# Side-chain changes in a minibinder against a RelE/StbE family toxin

The surface covered by this binder is formed mainly by two helices and the neighbouring strands of its target, an addiction module toxin of the RelE/StbE family from Lactobacillales. A cluster of lysines lies at one end, the amino terminus at the other, and a largely hydrophobic stretch between them.

Target sequence: MKIEATTKFLKAAKKLKKKHYNIGKLSDAIQAIVDDDHGKLQGMKHHKLKGIWSGFDEIHIESNWLLIYYIEGDRLKLVLTDTGSHDNLFG

Starting minibinder, 69 residues: MSEPEKKIEEILKRAEELSKEVKSDDLEFALMMLRLKLRARSDWTEEEVEEAEREYEEIEREAEEEENQ

The starting design engages this surface through its second helix. Binder Asp25 and Glu28 form salt bridges with target Lys17, while Phe29 rests against target Leu10, Ala13 and Lys14. Further along, Met32 meets target Ile23 and Ser27, Leu36 meets target Ser27 and Ile30, and Lys37 lies against target Ile3. Binder Ala40 touches target Ile3 and Val34 and makes a backbone-to-backbone hydrogen bond with target Met1.

All structures and effects described here, whether gains, losses or neither, are computational estimates rather than measurements. Each trial starts from the best design so far and is compared with it.

## Trial 1: aspartate 25 to tryptophan, methionine 32 to tyrosine, lysine 37 to valine

Predicted affinity falls sharply with these changes, and the binder can no longer be placed reliably. They remove a charge paired with target Lys17, put a rigid ring beside target Ile23 and Ser27, and shorten the side chain meeting target Ile3. Any of these could contribute.

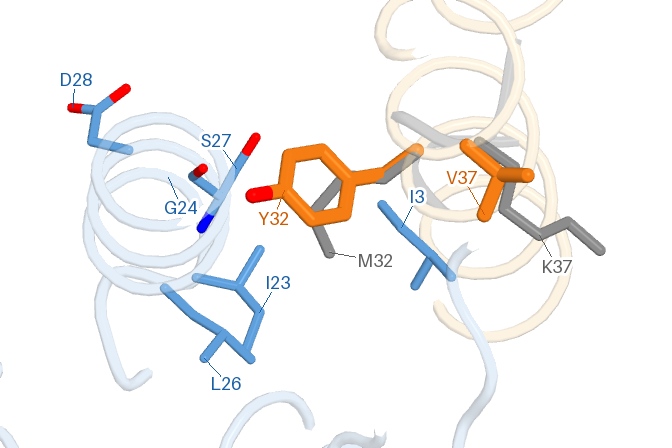
Methionine 32 to tyrosine and lysine 37 to valine, laid onto the earlier pose near target Ile3, Ile23 and Ser27, with old side chains gray, new ones orange and target residues blue. Dashes in these pictures mark polar contacts in a single prediction; the discussion ignores those that don't recur across predictions.

## Trial 2: phenylalanine 29 to arginine

The arginine variant underperforms badly in silico and has no dependable pose. A positive charge replaces the ring that lay against target Leu10, Ala13 and Lys14, and probably suits neither the nonpolar patch nor the surrounding lysines.

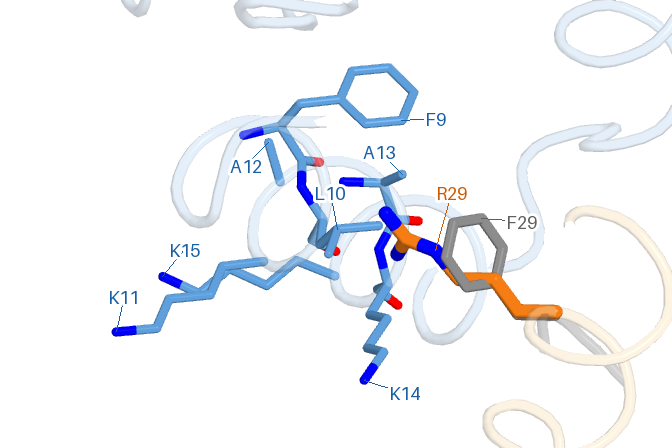
Phenylalanine 29 to arginine, superimposed on the earlier pose beside target Leu10, Ala13 and Lys14.

## Trial 3: aspartate 25 to tyrosine, methionine 32 to isoleucine, arginine 41 to phenylalanine

Computed binding goes down steeply, leaving the binder's placement uncertain. Tyrosine cannot keep the salt bridge to target Lys17, and branched isoleucine may fit target Ile23 less well than flexible methionine. Binder Arg41 only grazes target Met1 and Lys2, but its replacement may also matter.

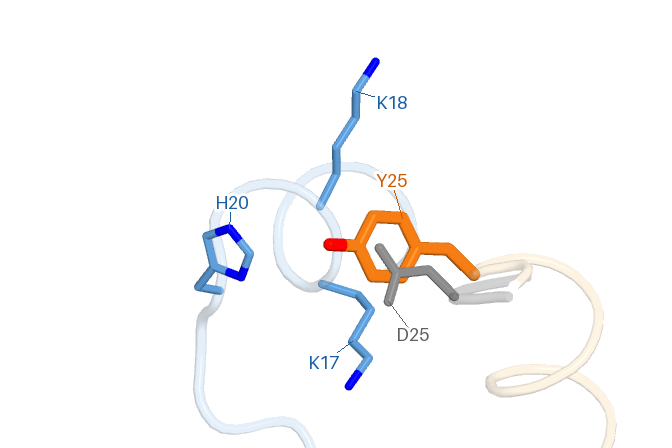
Aspartate 25 to tyrosine, with target Lys17, Lys18 and His20.

## Trial 4: aspartate 26 to asparagine, methionine 32 to phenylalanine, methionine 33 to isoleucine

The modelled interaction gets much weaker, and no trustworthy arrangement emerges. The binder loses a negative charge near target Lys14 and Lys18, and gains stiffer side chains facing target Ile23, Ser27 and Leu80. The effects of charge and shape cannot be separated here.

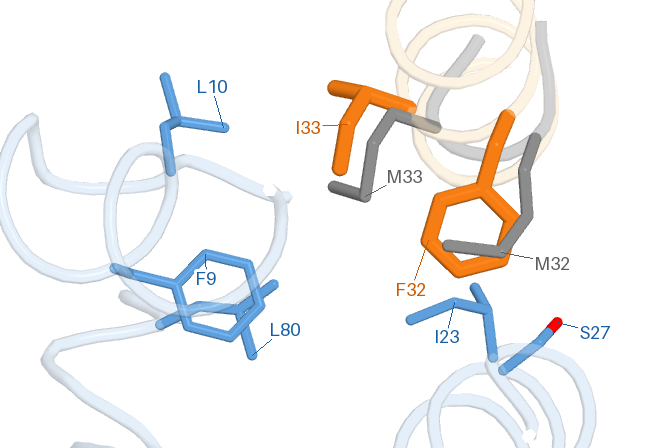
Methionine 32 to phenylalanine and methionine 33 to isoleucine, with target Phe9, Ile23, Ser27 and Leu80.

## Trial 5: serine 42 to glycine

With glycine here, predicted affinity falls a long way and the pose becomes unreliable. Binder Ser42 sits in a loop without any lasting target contact, so contacts do not explain the result. Added backbone flexibility is one possible cause.

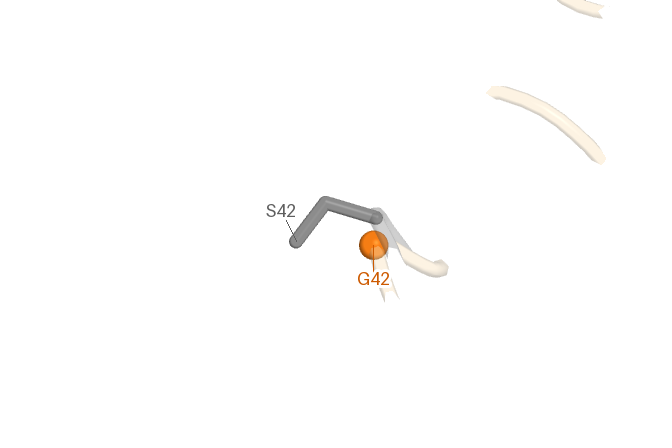
Serine 42 to glycine, with no target residue near enough to draw.

## Trial 6: aspartate 26 to glutamate

Lengthening this acid makes computed binding go down. On the binder's second helix, Asp26 only brushes target Lys14 and Lys18, whereas Glu26 forms a salt bridge with Lys14. The contacts leave the decline unexplained, and show that an added salt bridge need not improve a design.

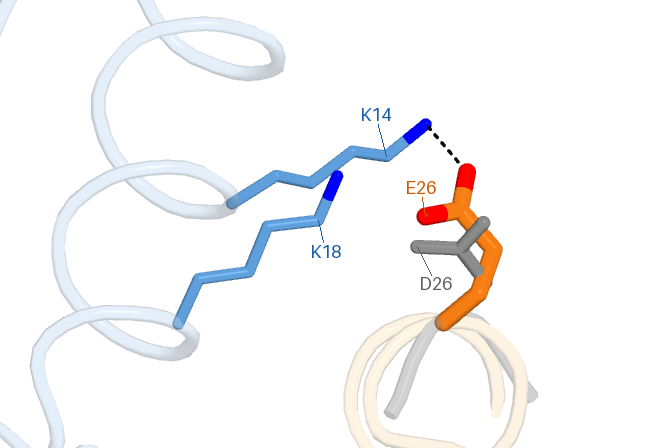
Aspartate 26 to glutamate, with target Lys14 and Lys18.

## Trial 7: phenylalanine 29 to glutamate

Glutamate underperforms by a wide margin in silico, with no well-defined complex. Although target Lys14 is nearby, this position also faces target Leu10 and Ala13, where burying a carboxylate is probably costly. Both signs of charge have now fared poorly here.

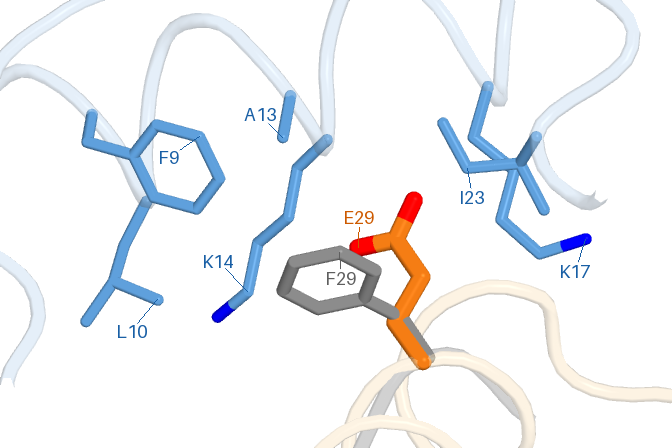
Phenylalanine 29 to glutamate, laid onto the earlier pose near target Leu10, Ala13, Lys14 and Lys17.

## Trial 8: arginine 41 to lysine

Predicted affinity falls with this conservative loop change. Lys41 settles against target Lys2, which arginine scarcely reaches, and binder Phe29 gains a contact with target Ile23. These additions do not account for the loss.

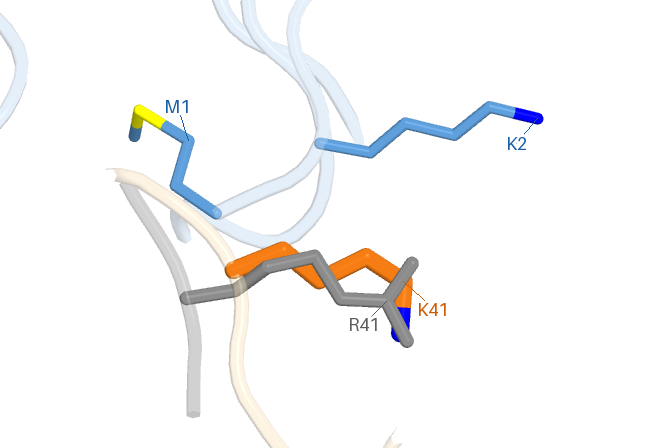
Arginine 41 to lysine, with target Met1 and Lys2.

## Trial 9: phenylalanine 29 to tyrosine, alanine 40 to glycine, arginine 41 to valine

Together these changes make the modelled interaction far weaker and its geometry uncertain. Tyrosine brings a hydroxyl to the patch around target Ala13. Glycine removes the methyl group facing target Ile3 and Val34 and, with valine next door, may disturb the backbone hydrogen bond to target Met1.

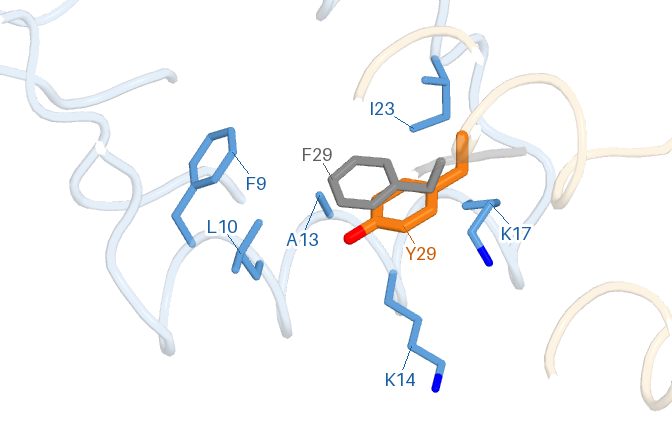
Phenylalanine 29 to tyrosine, with target Leu10, Ala13, Lys14 and Ile23.

## Trial 10: aspartate 26 to methionine, lysine 37 to arginine, glutamate 48 to serine

Computed binding goes down heavily, and no reliable placement is found. The binder loses one acid near target Lys14 and Lys18 and another on its third helix, which makes no steady target contact. A less negative binder may suit these lysines poorly, or arginine may fit awkwardly against target Ile3. The starting sequence remains the best design so far.

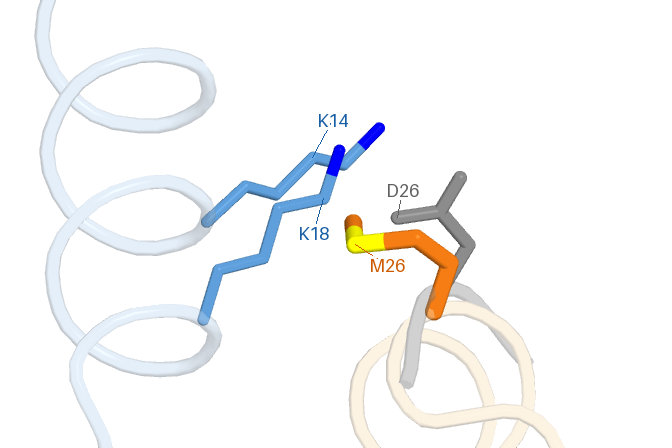
Aspartate 26 to methionine, superimposed on the earlier pose beside target Lys14 and Lys18.

## Trial 11: alanine 30 to glutamate, serine 42 to glycine, aspartate 43 to glutamate

This variant outperforms the starting design in silico, and all three changes are carried forward. Where Ala30 has no persistent contact, Glu30 reaches from the second helix to form a salt bridge with target Lys14. Binder Phe29 also picks up target Ile23, while loop residues Gly42 and Glu43 stay out of steady contact.

The salt bridge is a plausible source of the gain, although no variant isolates it. The glycine change is strongly unfavorable alone in trial 5, so its effect is either offset or altered by its companions.

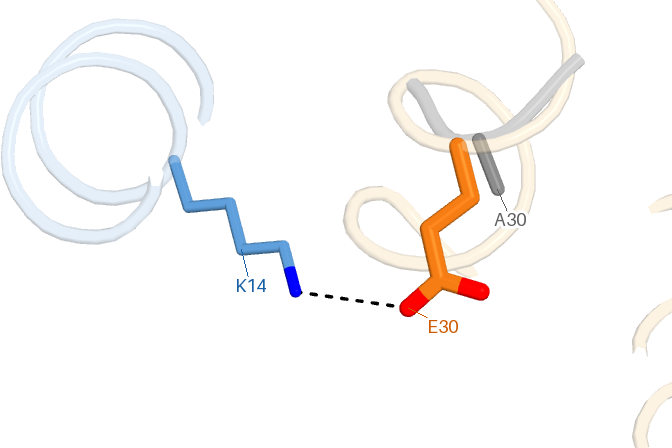
Alanine 30 to glutamate, with target Lys14.

## Trial 12: aspartate 26 to asparagine

Replacing the acid with its amide makes predicted affinity fall. In the best design so far, Asp26 forms a salt bridge with target Lys18. Asn26 merely skims target Lys14, and binder Phe29 loses touch with target Ile23. Since the two side chains are similar in size, charge probably matters, although trial 6 suggests that length does too.

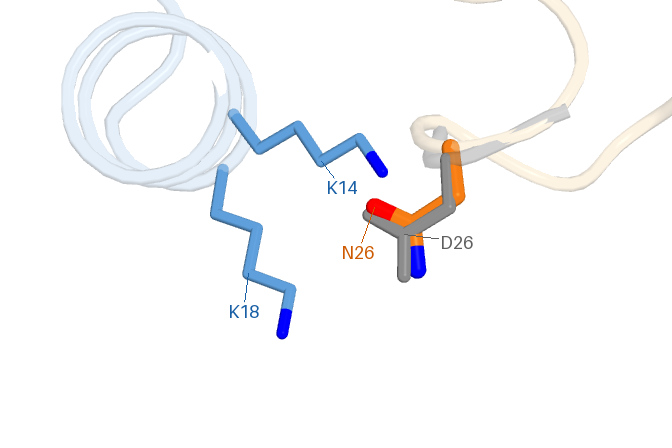
Aspartate 26 to asparagine, with target Lys14 and Lys18.

## Trial 13: glutamate 30 to aspartate, lysine 37 to methionine, arginine 41 to proline

The modelled interaction gets drastically weaker, with no credible pose. The shorter acid may fail to reach target Lys14, and proline constrains the loop while removing the arginine that now lies against target Lys2. Methionine alters the side chain facing target Ile3, but this trial cannot apportion the loss.

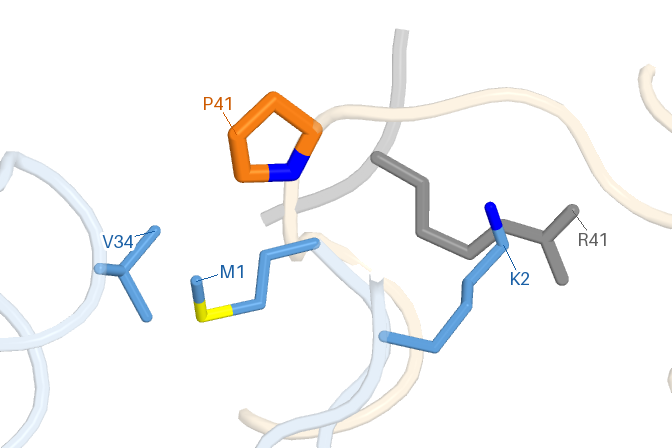
Arginine 41 to proline, with target Met1, Lys2 and Val34.

## Trial 14: phenylalanine 29 to valine

Predicted affinity rises greatly with valine, giving a new best design so far. Phe29 contacts target Leu10, Ala13, Lys14, Lys17 and Ile23, whereas Val29 keeps only the alanine and the lysines. Its neighbours, however, gain packing: binder Glu30 against target Lys14, Met32 against target Leu26, and Met33 against target Leu80.

A smaller hydrophobic side chain probably lets the whole helix seat more closely. That reading also fits the poor results with charged arginine and glutamate, and with the combination containing bulky tyrosine.

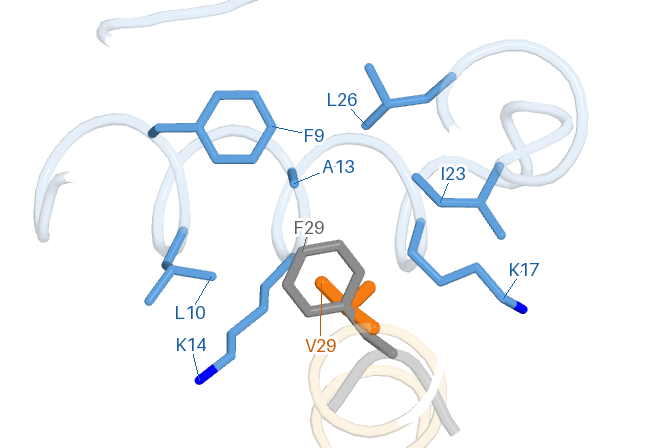
Phenylalanine 29 to valine, with target Leu10, Ala13, Lys14, Lys17 and Ile23.

## Trial 15: lysine 37 to methionine

Computed binding stays about level, so lysine is retained. Both side chains lie against target Ile3, suggesting that this contact relies on lysine's hydrocarbon stem more than its charge. The loss in trial 13 may therefore owe more to the other two changes, though the background now differs.

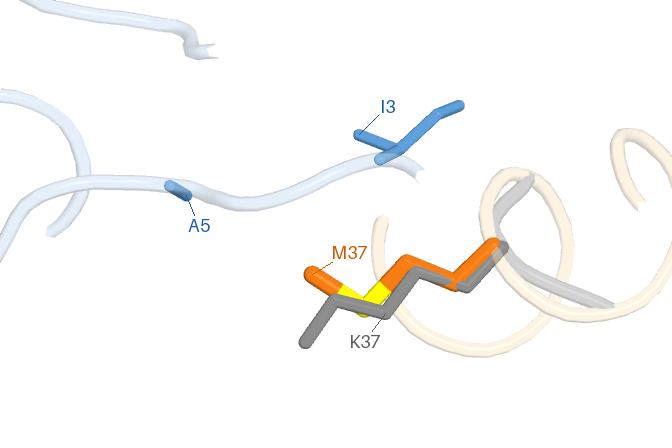
Lysine 37 to methionine, with target Ile3 and Ala5.

## Trial 16: arginine 39 to lysine

Lysine leaves predicted affinity essentially unchanged and is not adopted. The position lies on the binder's second helix, but neither residue holds a contact with the target, and the positive charge is preserved.

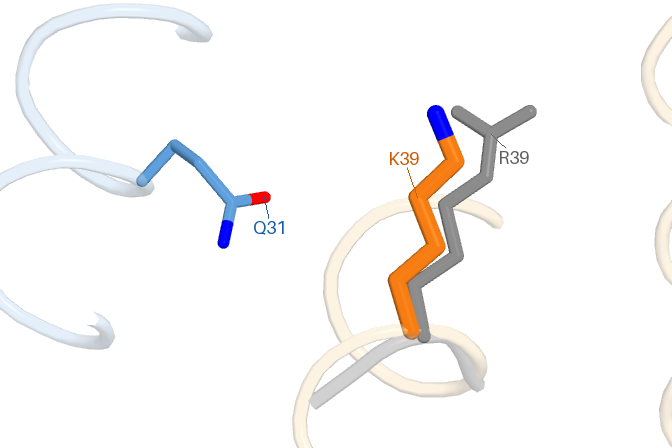
Arginine 39 to lysine, with target Gln31.

## Trial 17: leucine 31 to valine

The valine variant roughly matches the best design so far in silico, and leucine stays. Neither side chain engages the target consistently, which probably explains why this second-helix position tolerates a smaller residue.

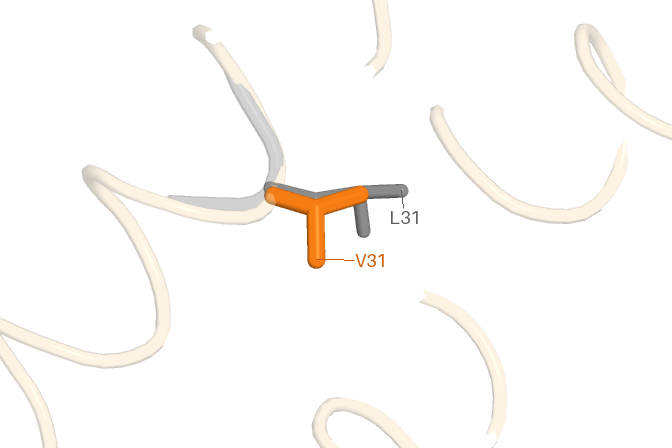
Leucine 31 to valine, with no target residue close enough to show.

## The final design and the target's preferences

The best design overall comes from trial 14, with a predicted affinity far above that of the start and a confidently modelled interface. It carries phenylalanine 29 to valine, alanine 30 to glutamate, serine 42 to glycine and aspartate 43 to glutamate.

Final sequence: MSEPEKKIEEILKRAEELSKEVKSDDLEVELMMLRLKLRARGEWTEEEVEEAEREYEEIEREAEEEENQ

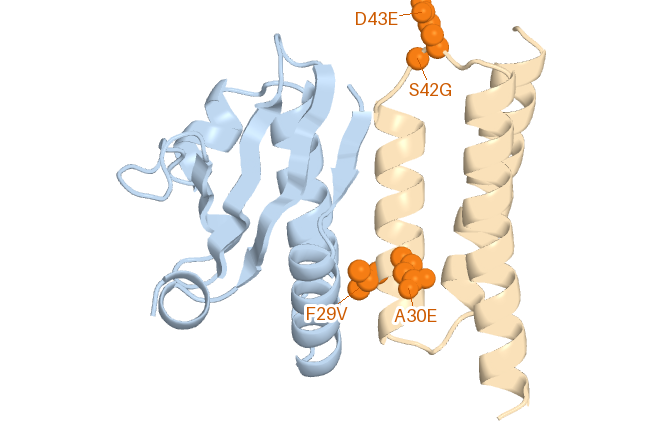
The final complex, with the target pale blue, the binder pale orange and side chains that differ from the start as orange spheres.

The predictions favor a helix that presents acids to the target's lysine cluster. Binder Asp25 and Glu28 pair with target Lys17, Asp26 with target Lys18, and Glu30 with target Lys14. At binder position 26, aspartate is preferred to both glutamate and asparagine. Amid these acids, position 29 does best with a small hydrophobic residue, valine, facing target Ala13.

Beyond the cluster, the favored contacts are mostly nonpolar. Binder Met32 covers target Ile23, Leu26 and Ser27; Met33 meets target Phe9 and Leu80; and Leu36 meets target Ser27 and Ile30. Position 37 accepts lysine or methionine against target Ile3. At the far end, binder Ala40 fits against target Ile3 and Val34 while hydrogen bonding to the backbone of target Met1, and Arg41 is preferred to lysine beside target Lys2.

The predictions most clearly discourage charge or aromatic bulk at binder position 29. They also advise caution in replacing Asp25, Met32, Met33 or Ala40, although that evidence comes only from combined changes, and in altering the loop after the second helix, even where it makes no steady contact with the target.